# Fitting a nanobody to an acidic, aromatic surface

How do you cover a patch of aromatic rings surrounded by acids? The rings offer greasy surface to bury, while nearby carboxylates are costly to pull out of water unless they get a polar partner. That is the problem posed by this site on a DUF4240 domain-containing protein from Paenibacillaceae.

Target sequence: MYKFFWRITKYDPTNRIKGVYKNEEWTSISEVGKVFSAEKFLLEHYLETESLYVTAINLIMNENNLNTIQVVDLEKYYFDVEKAEFHSIYTDEMKSVYNSVKNGDHIPVYELKLLSQLILREKIWCKFQSREMFVHFGFDYYMYIGSVKECNDSLIKISSSGLFVESFESPYLEE

Starting nanobody: EVQLVESGGGVVQPGGSLRLSCVASRIDIRYHRMAWYRQTPGNQRDWLATITSSGNKFYADSVKGRFTVSRDNAKNTVYLQMNSLRPEDTALYYCRDGYAMYWGQGTLVTVSS

All structures here are computed models, so every effect on binding is a prediction rather than a measurement. Numbering runs sequentially along each chain, without an antibody scheme.

The target presents F139 on a strand, with W125, Y77, Y172 and the acids E75 and D140 on loops. The nanobody meets them with its three CDR loops and some framework. Each variant is built on, and compared with, the best design so far: the incumbent.

## 1. Valine at 33

If R to V at position 33 were adopted, would it be worth keeping? No, predicted binding declines sharply.

In CDR1, R33 lies against the target's W125 and F139 while its backbone hydrogen-bonds to E75. Valine touches E75 and F139 but loses W125 and the hydrogen bond. New polar contacts elsewhere do not compensate. Arginine's long, flexible, positive side chain probably suits rings bordered by acid.

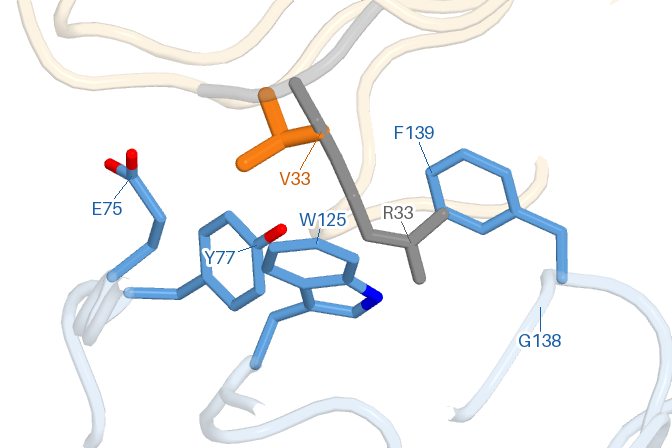
R to V at position 33 near the target's E75, W125 and F139, with the old side chain gray, the new one orange and target residues blue. Here and below, any dashes link polar atoms that lie close in one sampled model; the description keeps to bonds found in a majority of the models.

## 2. Aspartate at 58

True or false: with F to D at position 58, the nanobody is predicted to bind less well than the incumbent. True, and by a wide margin.

F58, in CDR2, rests on the target's P171 and Y172. With aspartate, the model finds no reliable placement for the nanobody. A negative charge near the target's E174 is a plausible cause.

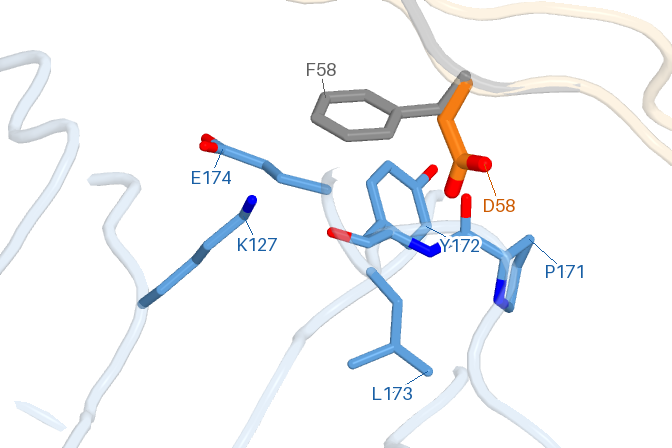
F to D at position 58, laid onto the earlier design's pose, near the target's P171, Y172 and E174.

## 3. Leucine at 96

Would R to L at position 96 be a gain or a loss? A large predicted loss.

R96, in CDR3, touches the target's F139 and forms a salt bridge with D140. Leucine keeps the ring contact but cannot pair with the acid, and the binder's F58 also slips off the target's P171. Nonpolar contact alone appears to be insufficient here.

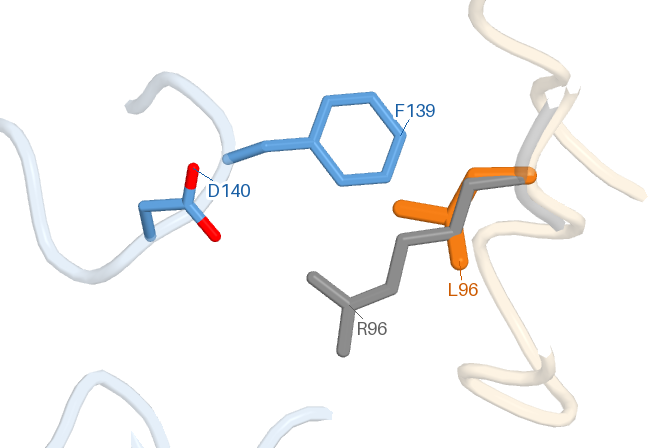
R to L at position 96 beside the target's F139 and D140.

## 4. Asparagine at 33, threonine at 58

Is the variant with R to N at position 33 and F to T at position 58 a stronger binder? No, it is predicted to be far weaker.

Both residues shrink, removing the arginine from the target's W125 and F139 and the ring from P171 and Y172. The resulting pose is uncertain. Losing R33 was already costly, so this says little about threonine.

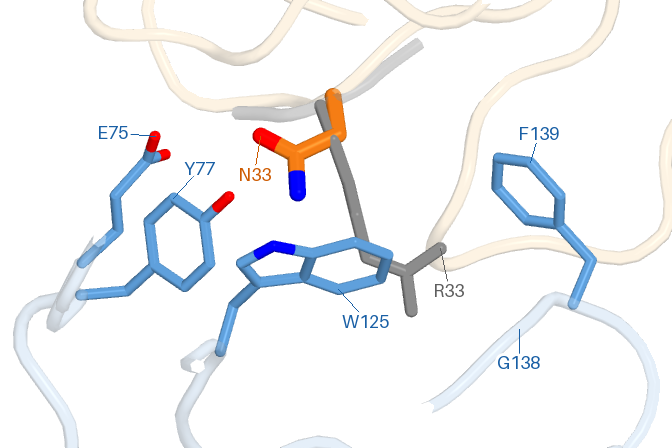
R to N at position 33 near the target's E75, W125 and F139.

## 5. Leucine at 31

Does Y to L at position 31 strengthen binding? No, predicted binding stays about the same.

This CDR1 residue only grazes the target's E75 and Y77, whether tyrosine or leucine, so little seems to depend on its ring. The starting design remains the incumbent.

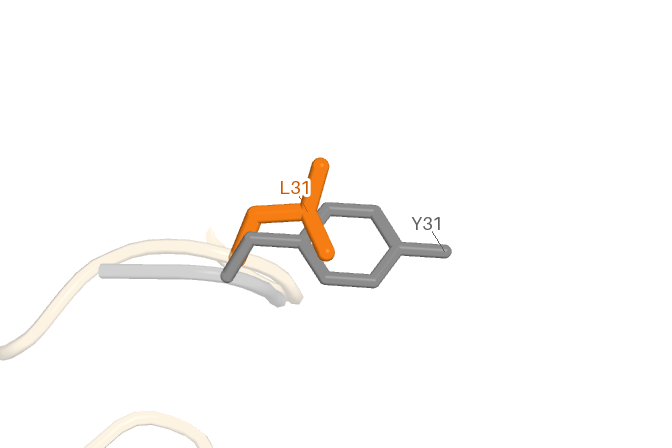
Y to L at position 31, with no target residue close enough to draw.

## 6. Tryptophan at 58, alanine at 98

Do F to W at position 58 and G to A at position 98 give better affinity? No, the predicted affinity is poorer.

W58 keeps the target's P171 and Y172, adds W125 and K127, and hydrogen-bonds to the Y172 backbone. In CDR3, A98 presses on the target's Y77, which glycine only skimmed, while the binder's Y99 loses its packing against the target's Y78. The added contacts do not explain the decline, and neither swap can be singled out.

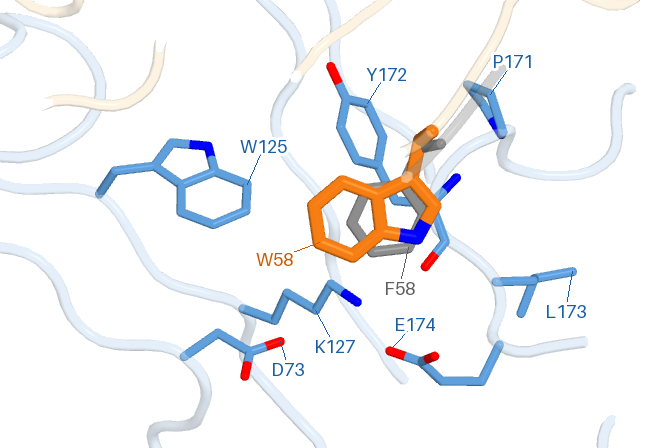
F to W at position 58 among the target's W125, K127, P171 and Y172.

## 7. Serine at 58

If F to S at position 58 were adopted, would it be worth keeping? Yes, predicted binding improves.

Serine still touches the target's P171 and Y172 and adds a hydrogen bond to the P171 backbone. The binder's N43 loses contact with the target's V20, at no evident cost. A small, uncharged donor seems to suit this exposed backbone better than a ring or an acid does. S58 joins the incumbent.

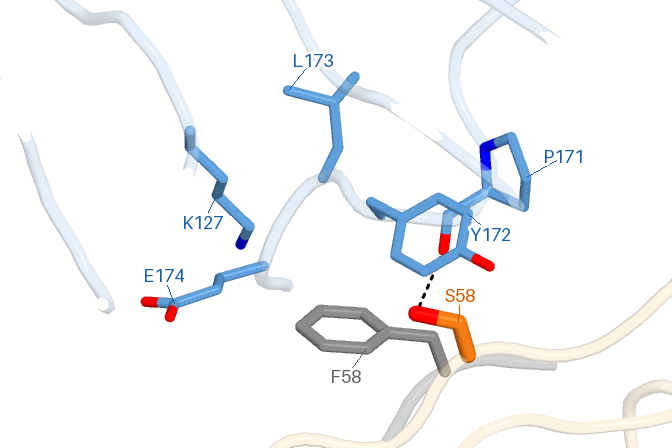
F to S at position 58 beside the target's P171 and Y172.

## 8. Lysine at 98

True or false: with G to K at position 98, predicted binding falls below the incumbent's. True, far below.

G98 only brushes the target's F139, and with lysine the complex cannot be modelled with confidence. An acidic target does not welcome positive charge everywhere. Glycine may leave necessary room, or allow a bend that CDR3 needs.

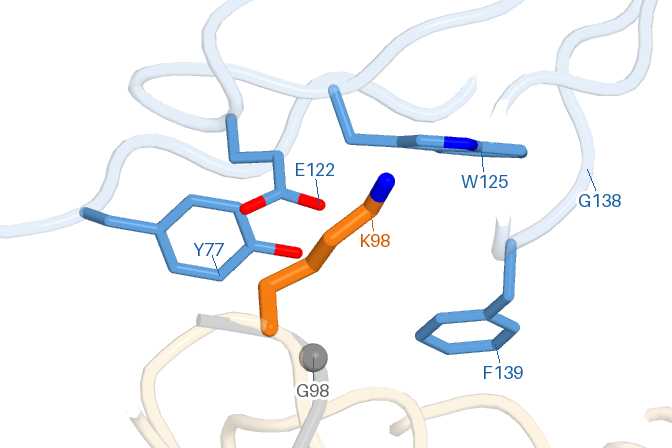
G to K at position 98 near the target's Y77, E122, W125 and F139.

## 9. Valine at 58, leucine at 98

Would S to V at position 58 with G to L at position 98 be a gain or a loss? A heavy loss, in the prediction.

Valine lacks a hydroxyl for the target's P171 backbone, and leucine adds bulk near F139. No dependable pose emerges, and either swap could be responsible.

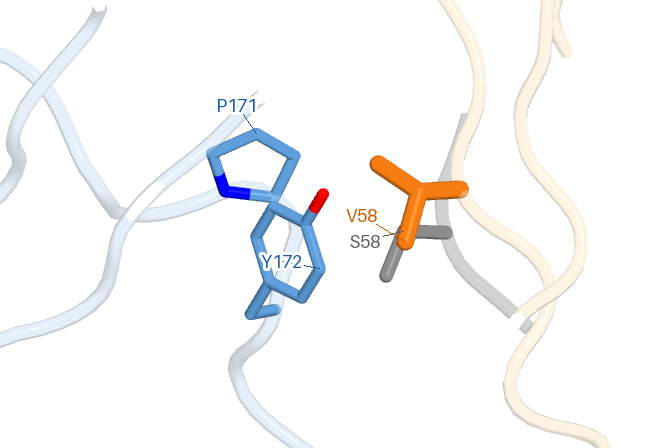
S to V at position 58 beside the target's P171 and Y172.

## 10. Glutamine at 99

Is the variant with Y to Q at position 99 a stronger binder? Yes, it is predicted to be stronger.

In the incumbent's model, this CDR3 tyrosine lies against the target's Y77, E122 and I124 and hydrogen-bonds to the W125 backbone. Glutamine keeps Y77 and bonds instead to the backbones of Y78 and E122. Its amide, both donor and acceptor, plausibly links these loops better than a ring can. Although the binder's R96 loses contact with the target's F139, Q99 is carried forward alongside S58.

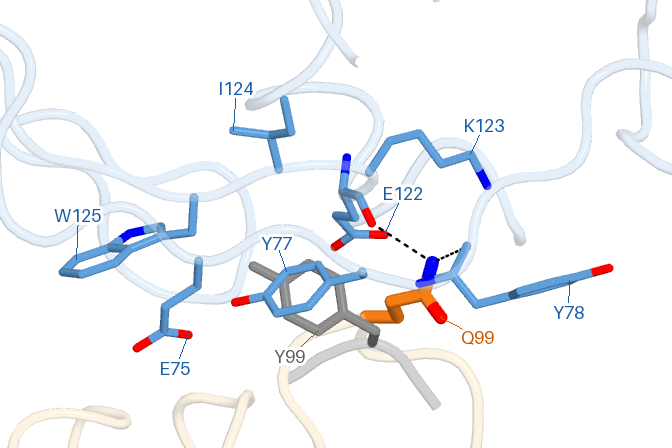
Y to Q at position 99 among the target's Y77, Y78, E122 and W125.

## 11. Phenylalanine at 32, tryptophan at 33

Do H to F at position 32 and R to W at position 33 strengthen binding? No, predicted binding gets much weaker.

H32 rests on the target's Y77, and R33 spans E75, W125 and F139. Larger rings might seem a natural match, but the model can no longer settle on a pose. This fits a need for R33, while leaving phenylalanine's own effect unknown.

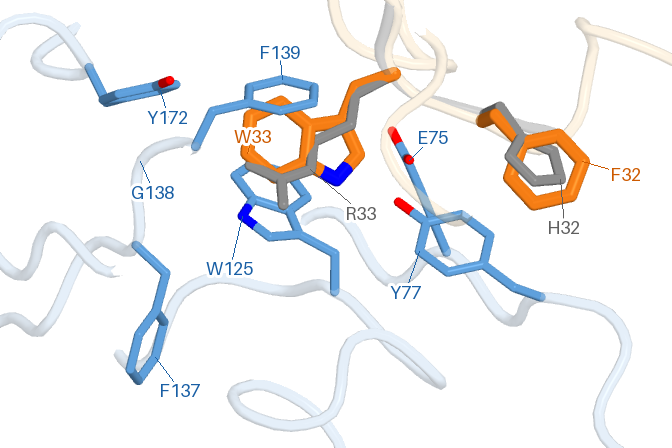
H to F at position 32 and R to W at position 33, laid onto the earlier design's pose, near the target's E75, Y77, W125 and F139.

## 12. Methionine at 35

Does A to M at position 35 give better affinity? No, the expected affinity is far poorer.

The methyl group of A35, in CDR1, sits directly against the target's F139. With methionine the placement becomes unreliable, probably because the ring already fills the available space.

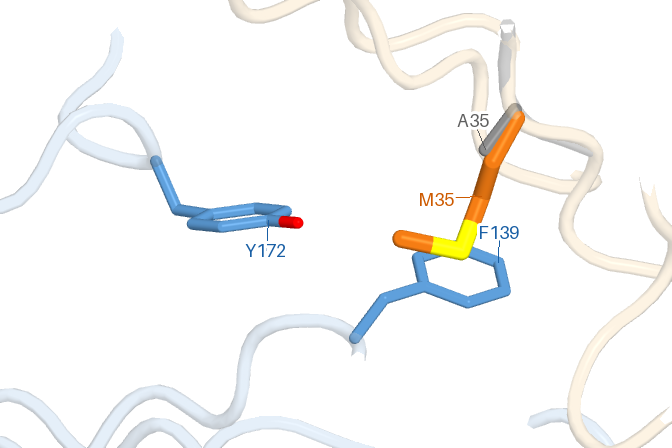
A to M at position 35, laid onto the earlier design's pose, beside the target's F139 and Y172.

## 13. Valine at 54, phenylalanine at 99

If S to V at position 54 and Q to F at position 99 were adopted, would they be worth keeping? No, predicted binding declines steeply.

S54, in CDR2, only skims the target's D73, and valine makes no lasting contact. F99 lies against the target's Y77, K123 and I124 but gives up glutamine's backbone hydrogen bonds. The binder's R96 regains the target's F139. The lost bonds are a likely cause, though valine may contribute.

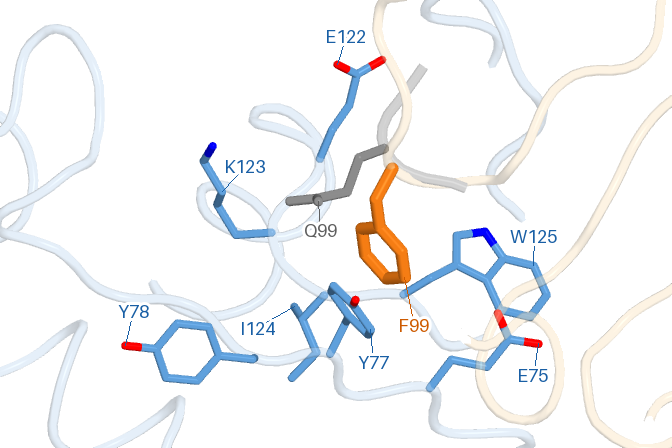
Q to F at position 99 among the target's Y77, K123 and I124.

## 14. Arginine at 58, leucine at 100

True or false: with S to R at position 58 and A to L at position 100, the nanobody is expected to bind less well. True, much less well.

Arginine replaces the small donor at the target's P171 backbone. Leucine enlarges a CDR3 residue lying just at the edge of the target's S28, S30, E122 and F139. Crowding at either spot is conceivable, but the pose is too uncertain to tell.

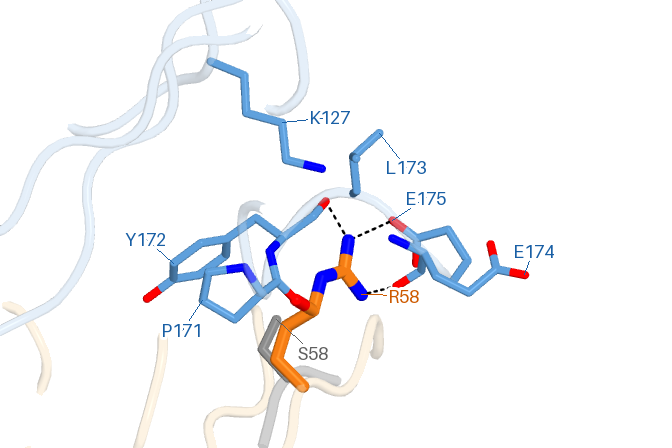
S to R at position 58 near the target's P171, Y172 and E174.

## 15. Serine at 56

Would N to S at position 56 be a gain or a loss? Neither, according to the prediction.

In CDR2, asparagine and serine both hydrogen-bond to the target's E174, so one neutral donor seems to stand in for another. The framework's Q44 loses contact with the target's E24, to little apparent effect. The incumbent keeps N56.

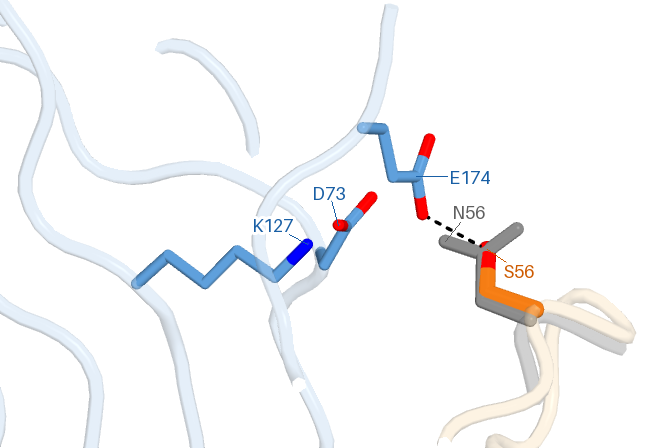
N to S at position 56 near the target's D73, K127 and E174.

## 16. Tyrosine at 33

Is the variant with R to Y at position 33 a stronger binder? No, it is modelled as far weaker.

Tyrosine could in principle stack with the target's W125 or F139 and donate a hydrogen bond to E75, yet no trustworthy pose results. As with valine, this swap comes alone, strengthening the inference that arginine's shape, charge or both are needed.

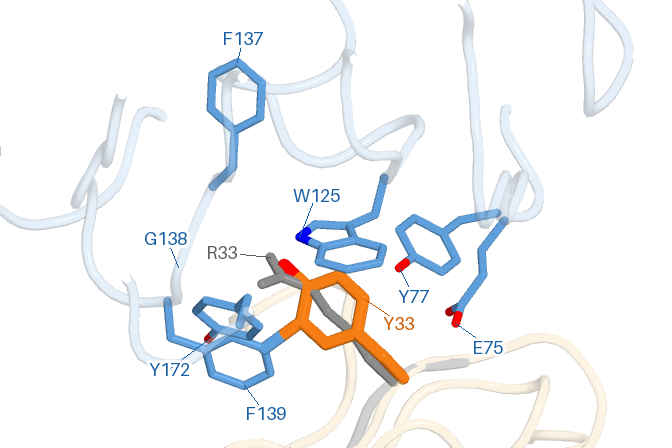
R to Y at position 33 near the target's E75, W125 and F139.

## 17. Asparagine at 31, lysine at 56

Do Y to N at position 31 and N to K at position 56 strengthen binding? Yes, predicted binding gets stronger.

N31, like tyrosine, hardly meets the target's E75 and Y77. K56 trades a hydrogen bond to the target's E174 for packing and salt bridges with both D73 and E174. A long, positive side chain between acids is the natural explanation, but neither swap is tested alone. Both enter the incumbent.

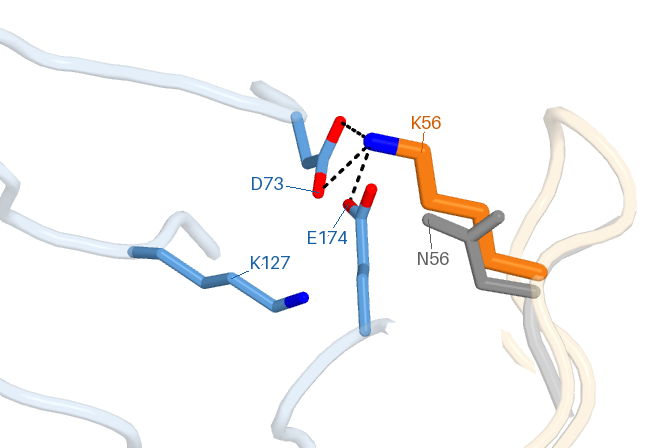
N to K at position 56 near the target's D73, K127 and E174.

## 18. Arginine at 31, tyrosine at 98

Do N to R at position 31 and G to Y at position 98 give better affinity? No, the computed affinity is much poorer.

R31 stays peripheral. Unlike glycine, Y98 presses against the target's Y77, E122, W125 and F139 and hydrogen-bonds to the I119 backbone. Other contacts appear too, including a salt bridge from the binder's R33 to the target's E175. But CDR2 loosens: T50 loses its hydrogen bond to the target's Y172, T52 leaves W125, and S53 stops packing against E75. The new ring may shift the whole nanobody, though the paired swaps leave that unproven.

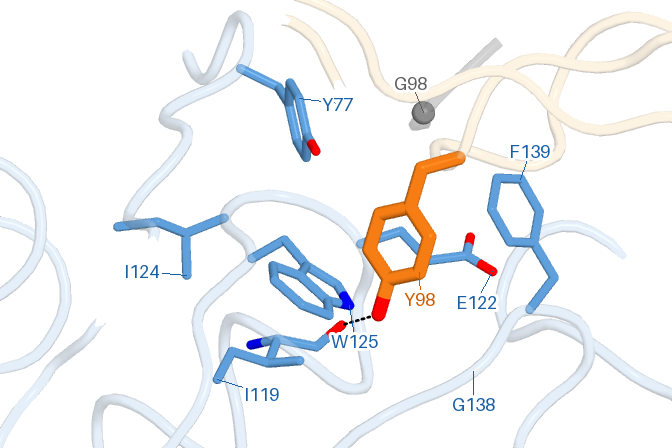
G to Y at position 98 among the target's Y77, I119, E122, W125 and F139.

## What this target wants

The best design is the variant from trial 17, carrying N31, K56, S58 and Q99. It is predicted to bind far better than the start, with a confidently modelled interface.

Final sequence: EVQLVESGGGVVQPGGSLRLSCVASRIDIRNHRMAWYRQTPGNQRDWLATITSSGKKSYADSVKGRFTVSRDNAKNTVYLQMNSLRPEDTALYYCRDGQAMYWGQGTLVTVSS

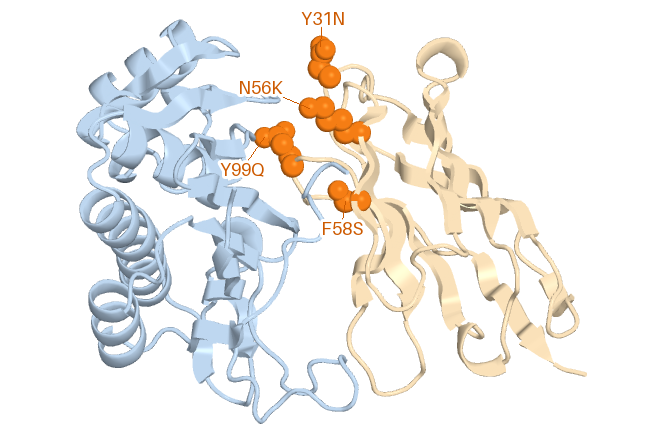
The whole final complex, with the target pale blue, the binder pale orange and side chains that differ from the start as orange spheres.

The predictions favor positive side chains in specific places: R33 across the target's E75, W125 and F139, R96 paired with D140, and probably K56 between D73 and E174. They also favor neutral polar groups that reach the target's backbone, with S58 bonding to P171 and Q99 to Y78 and E122.

Near the target's F139, the models prefer the binder's small A35 and G98. Position 31 seems more forgiving. The binder's Y37, W47, T50, T52 and S53 support the interface at the target's D140, P171, Y172, W125 and E75, although none is varied here.

The predictions argue against replacing either interface arginine, putting an acid at 58, or adding bulk at 35 or 98. Aromatic as this site is, no variant that introduces a new ring improves predicted binding.